Engineer: What is the target?

Analyst: An Hpt domain-containing protein from Hypnocyclicus thermotrophus, possibly just one domain of it. The site is a mostly helical surface together with the loop at its N-terminus.

Engineer: Here is the target sequence: MVIIMTNEELKKIFLENNNKILNNLDKNNDNYRQAIHKLCSIAMCFDDDIVIDLSIEIAENKENKKLVKEKLDNLNNYIQINYKNY

And here is our starting minibinder, the initial template: NKEVDKILKELKKEALDIAENPFPNYDDFTIAAMEKGVEDAIKQLEEIIKKLEEVLKKHPNNEKVKKFIEFLKEIIKRKERALEKLKKRAQ

Here is the predicted structure of the unmutated complex.
Amino acid sequence: MVIIMTNEELKKIFLENNNKILNNLDKNNDNYRQAIHKLCSIAMCFDDDIVIDLSIEIAENKENKKLVKEKLDNLNNYIQINYKNY
Amino acid sequence: NKEVDKILKELKKEALDIAENPFPNYDDFTIAAMEKGVEDAIKQLEEIIKKLEEVLKKHPNNEKVKKFIEFLKEIIKRKERALEKLKKRAQ
């Protein structure tokens, strides 16, 4: 068990939060709002304009569920490809 | 060192909470709210680094403490770059 903070754990919490957003797309409840609020905060722990820009776009358009789903799917795919070693 | 490991686990939890910390409870996301959230996160991470530096004074050869400090400094740099980006976006 790792006792200090690592890039692997940052990736894990980012993807877990993204899944929480995806699982709550049909809802406008506290879980959805909280996960959207966390998205940008976690994204800014990556030094990556694509991650940050996509996350801000998602948060600014949180009521457009089709856009959120499309952009989150893209973001998840981007993380899996480009941060594989995280 | 069992005492140091306990401190590191507690500080790890605190640092992860800061990384996940939602911006203030605003109904709308604004660039100003994001700037404030990032500024607050940086200050909070600096306080964790101060605590880790005190631990390192007592245990100067503990490599886990050194690695944790270096990682948090890197996270602060990433958040500082994000803050600069947000400020340009607001112009």

Analyst: All structures and binding effects here are computed rather than observed. Substitutions are always in the binder.

Engineer: Any binding benefit from K12Y with F71M?

Analyst: None. The pair is a large predicted liability. In helix 1, tyrosine loses Lys12's salt bridge to target Glu9 and its hydrogen bond to the Val2 backbone. In helix 3, Phe71 rests on target Met5, Thr6, Asn7 and Leu10, while methionine reaches only Met5.

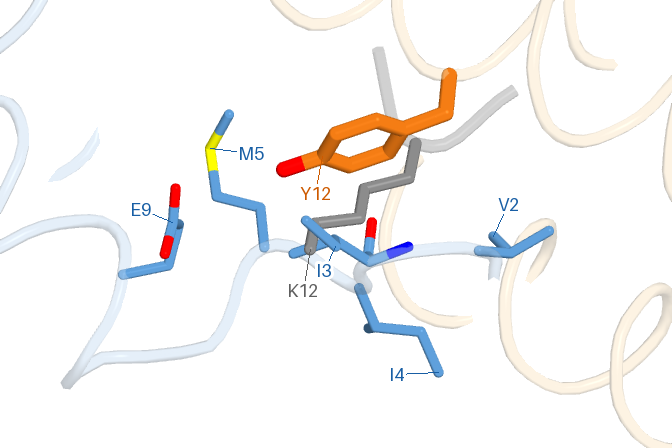
K12Y beside target Val2, Ile3 and Glu9, with the old side chain gray, the new one orange and target residues blue. These views use one predicted model apiece and draw its polar contacts as dashes; the description keeps to bonds found in a majority of the models.

Engineer: Before I order L8I with F23Y, do they hurt binding?

Analyst: No, they are predicted to help, and this design becomes the template. In helix 1, Ile8 keeps target Ile4 and trades Ile3 for Val2. Loop residue 23 goes from grazing target His37 to no stable contact. Branched isoleucine may suit the greasy N-terminus, but neither substitution is isolated.

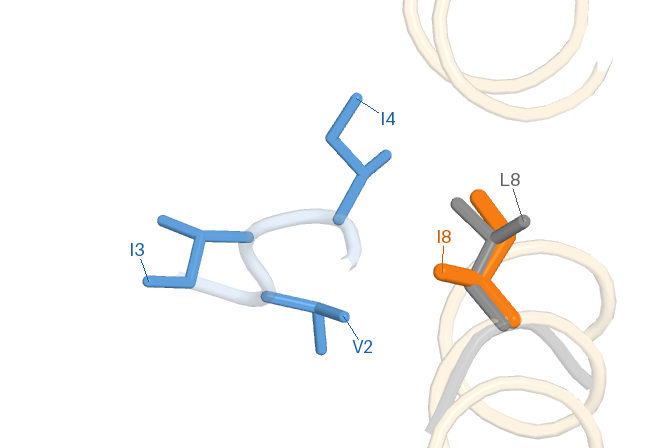
L8I with target Val2, Ile3 and Ile4.

Engineer: Which binds more tightly, the template or the design with A15E and K85R?

Analyst: The template, by a wide predicted margin. In helix 3, Arg85 keeps lysine's salt bridges to target Asp49 and Asp53 but loses Ile52. In helix 1, Ala15 only brushes target Met5, and glutamate only brushes Ile4. An unpaired charge beside hydrophobic residues may be costly.

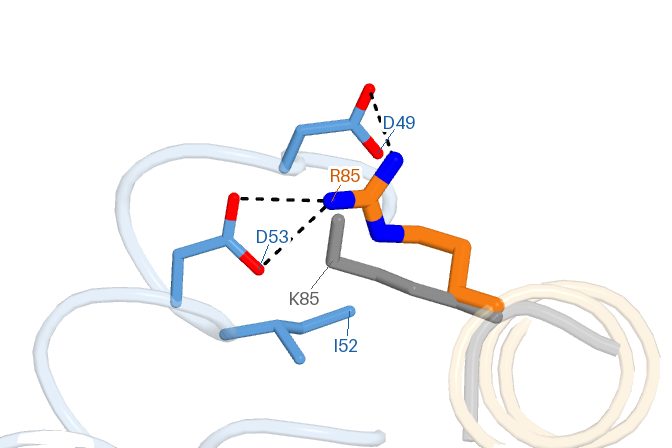
K85R with target Asp49, Ile52 and Asp53.

Engineer: How do E20I and F71Y look for binding?

Analyst: Poor; predicted binding deteriorates. Glu20, in helix 1, touches target Ile13 and Lys38 and hydrogen-bonds to Asn17. Isoleucine keeps Ile13 and adds Met5 but loses both polar partners. Tyr71 leaves phenylalanine's patch for target Ile3 and Ile4.

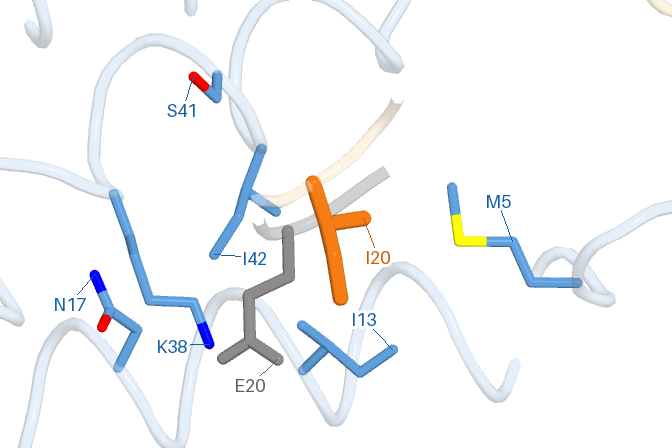
E20I with target Met5, Ile13, Asn17 and Lys38.

Engineer: Any benefit from E20I with K12M?

Analyst: None; the pair is a predicted liability. Ile20 now touches only target Met5. Met12 has no lasting contact, whereas lysine pairs with target Glu9, hydrogen-bonds to the Ile3 backbone and lies along Ile4 and Met5. Methionine mimics lysine's stem but lacks its charged tip.

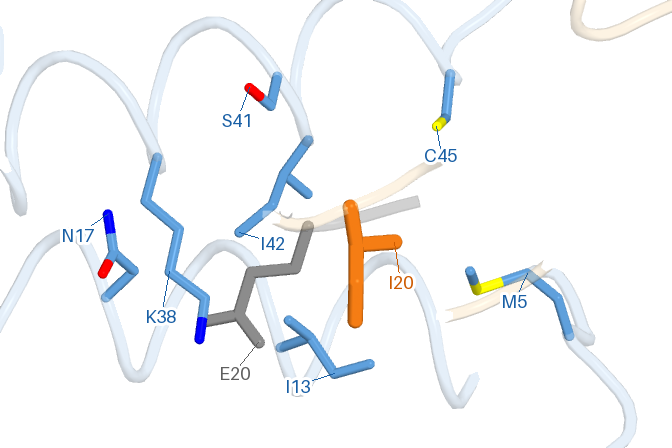
E20I with target Met5, Ile13, Asn17 and Lys38.

Engineer: Would K12A with F71L hurt?

Analyst: Yes, predicted binding suffers badly. Ala12 keeps only target Ile4, and Leu71 merely skims the stretch from Ile3 to Thr6. Both side chains shrink, probably loosening the hold on the target's N-terminus.

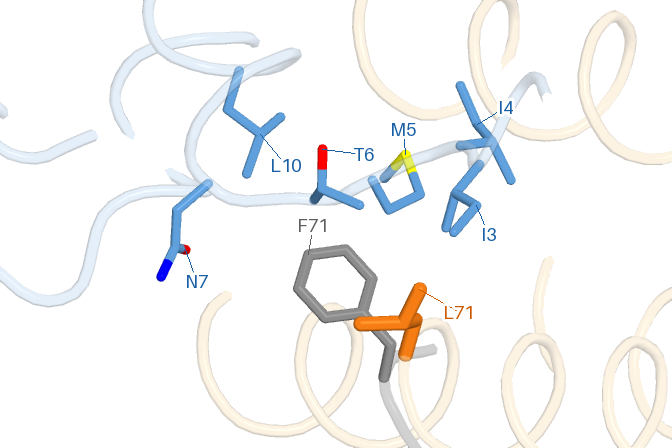
F71L with target Met5, Thr6, Asn7 and Leu10.

Engineer: Compare F71T plus R89K with the template. Which binds more tightly?

Analyst: The template is predicted to, by far. Small, polar Thr71 retains only target Met5. In helix 3, Arg89 bridges target Asp53 and Glu60, while lysine keeps Glu60 and the packing against Ile56 but drops Asp53. Arginine's broad tip may be better at spanning two acids.

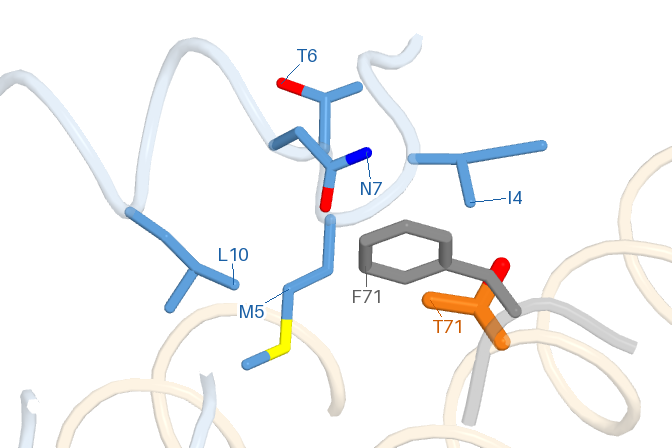
F71T with target Met5, Thr6, Asn7 and Leu10.

Engineer: How does F71Y look alongside K85R?

Analyst: Poor; computed binding falls. Tyr71 stays on the patch this time and gains hydrogen bonds to target Asn7, though it loses Leu10. Arg85 again keeps its salt bridges and loses target Ile52. New hydrogen bonds need not pay, since polar groups must shed water to form them.

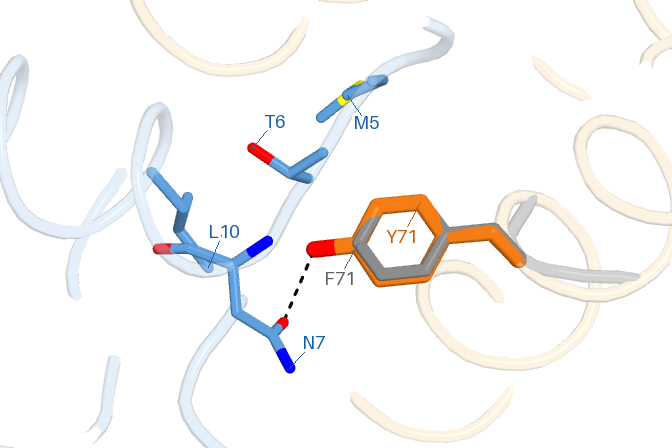
F71Y with target Met5, Thr6, Asn7 and Leu10.

Engineer: Any benefit from A15Y with F29Y?

Analyst: None; they are predicted to weaken binding. Tyr15 reaches target Thr6, but binder Lys12 and Leu16 come off target Met5, perhaps crowded by the ring. In the loop, Tyr29 hydrogen-bonds to the target's His37 backbone and adds Cys40, giving up phenylalanine's contacts with Ala59 and Glu60.

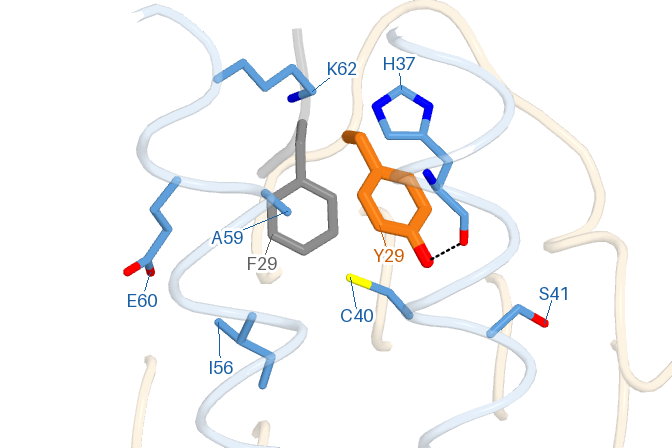
F29Y with target His37, Cys40, Ala59 and Glu60.

Engineer: Before E20R and L72I go on the order sheet, do they hurt?

Analyst: Yes, modelled binding suffers. Arg20 touches target Ile13 and Ile42 but loses Asn17 and Lys38, whose positive charge may repel it. Position 72, in helix 3, loses only a faint contact with target Met5.

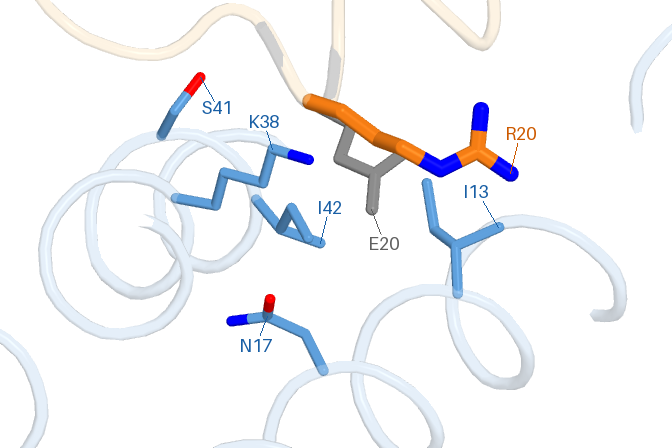
E20R with target Ile13, Asn17, Lys38 and Ile42.

Engineer: Which binds more tightly, the template or N21E with F71L?

Analyst: The template, and the predicted gap is large. Loop residue 21 keeps its backbone hydrogen bond to target Ser41, so its contacts explain little. Leu71 holds target Met5 and Thr6 but falls short of Asn7 and Leu10.

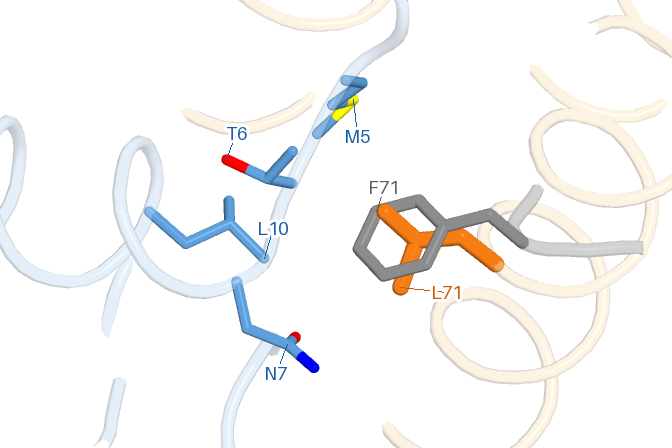
F71L with target Met5, Thr6, Asn7 and Leu10.

Engineer: How does F71L look with P22D?

Analyst: Poor; predicted binding declines. Leu71 again holds just target Met5 and Thr6. In the loop, Asp22 gains a backbone hydrogen bond to target Ser41 but abandons proline's contacts with His37 and Lys38. Losing proline may also slacken the loop.

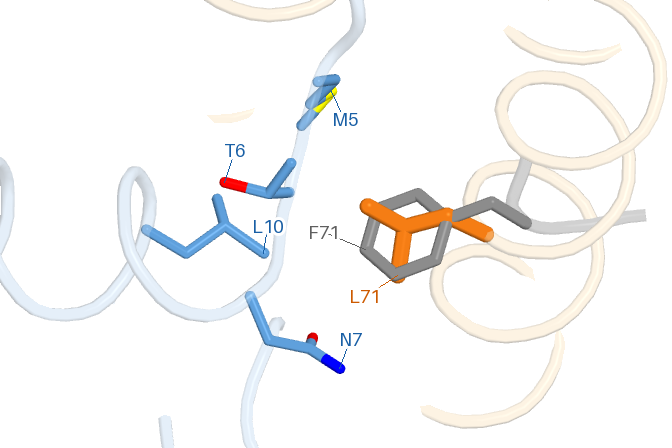
F71L with target Met5, Thr6, Asn7 and Leu10.

Engineer: Any benefit from K12D with F71M?

Analyst: None; expect a large loss. Asp12 hydrogen-bonds to the target's Met5 backbone, but replaces the Glu9 salt bridge with a like charge. Met71 touches only target Thr6 and Asn7, again covering less than the ring.

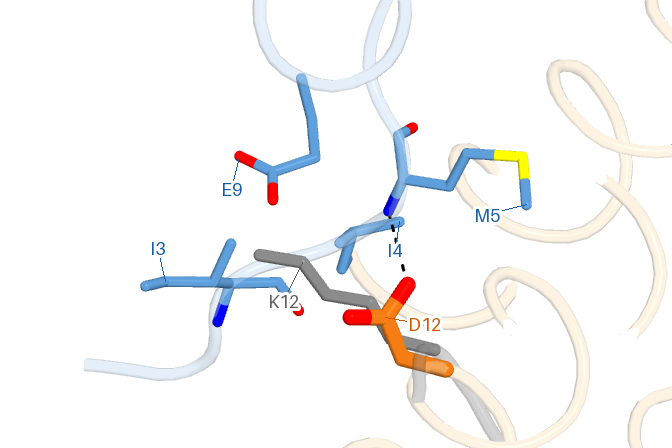
K12D with target Ile3, Ile4, Met5 and Glu9.

Engineer: Do A19Q and L72F hurt binding?

Analyst: Yes, severely, in the prediction. Ala19, in helix 1, makes a backbone hydrogen bond to target Ser41, whereas glutamine has no persistent contact. Phe72 settles against target Met5, but binder Leu16 loses target Glu9 and Ile13, suggesting that helix 1 is displaced.

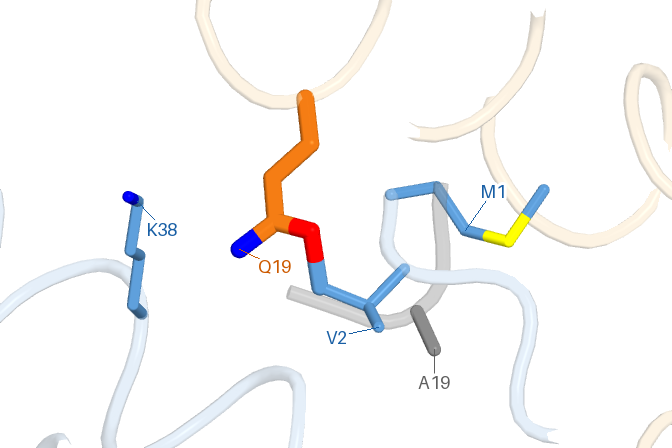
A19Q, with the old binder laid onto the new pose, and target Met1, Val2 and Lys38.

Engineer: Compare A19I plus N25P with the template. Which binds more tightly?

Analyst: The new design is predicted to, and it becomes the template. Ile19 gives up the Ser41 hydrogen bond but nestles against target Met5, Ile42 and Cys45, a nonpolar cluster that plausibly suits it better than glutamine. Pro25 swaps asparagine's hydrogen bond to target His37 for a backbone one to Gln34, and may stiffen the loop. Either substitution could contribute.

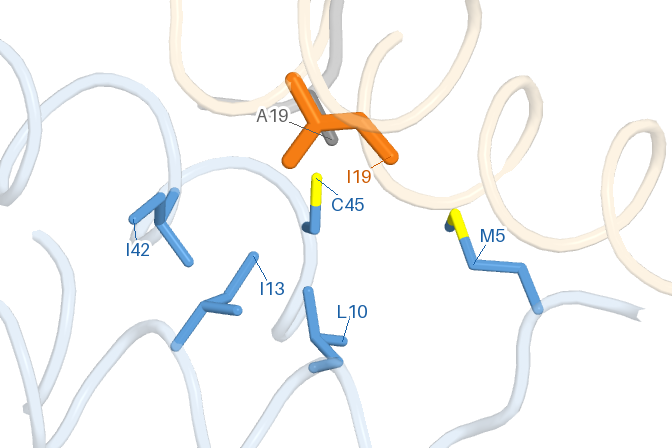
A19I with target Met5, Ile42 and Cys45.

Engineer: How do F29Y and K79R look?

Analyst: Poor; predicted binding worsens. Tyr29 keeps target His37 and Cys40 but loses Ile56, Ala59 and Glu60, so the hydroxyl may be unwelcome there. In helix 3, Arg79 keeps lysine's contact with target Cys45 and adds Met44 and a hydrogen bond to the Ser41 backbone. Meanwhile, binder Asn21 and Pro24 lose their backbone hydrogen bonds to the target.

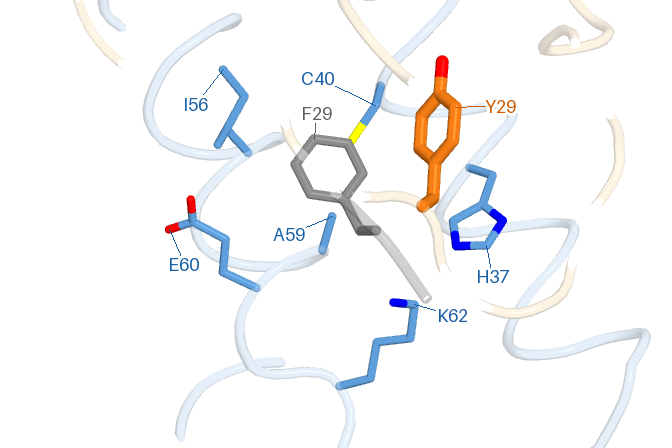
F29Y with target His37, Cys40, Ile56, Ala59 and Glu60.

Engineer: Which design comes out best overall?

Analyst: The one carrying L8I, F23Y, A19I and N25P. It is predicted to bind better than the start, with a confidently modelled interface. Its sequence is: NKEVDKIIKELKKEALDIIENPYPPYDDFTIAAMEKGVEDAIKQLEEIIKKLEEVLKKHPNNEKVKKFIEFLKEIIKRKERALEKLKKRAQ

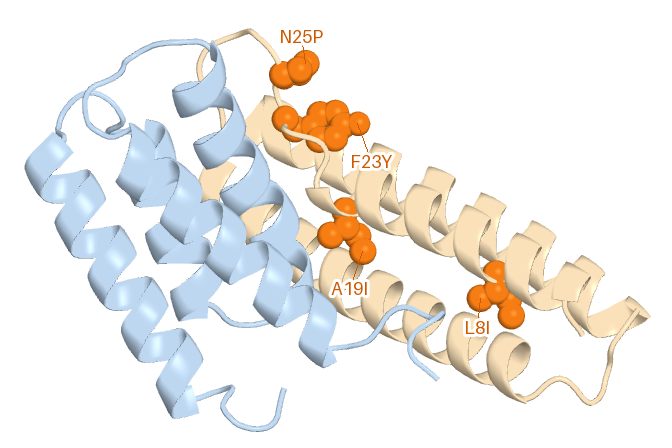
The final complex, with the target pale blue, the binder pale orange and side chains that differ from the start as orange spheres.

Engineer: What does this target want from a binder?

Analyst: Substitutions come in pairs, so individual preferences are inferences. The predictions favor hydrophobic cover for the target's N-terminus from binder Ile8, Phe68 and Phe71, with Lys12 pairing with target Glu9. In the middle, they favor a branched nonpolar residue at binder position 19, against target Met5, Ile42 and Cys45. In the binder loop, they favor Pro22 and Pro25 near target Gln34, and Phe29 reaching from target His37 to Glu60. The target's acids call for positive partners: Arg81 for Asp47, Lys85 for Asp49 and Asp53, and Arg89 for Asp53 and Glu60.

The predictions argue against replacing binder Lys12 or Phe71, since every such design fares worse. They also disfavor designs with tyrosine at 29, glutamine at 19, glutamate or tyrosine at 15, isoleucine or arginine at 20, or arginine at 85. An added hydrogen bond is no reason by itself to give up existing packing.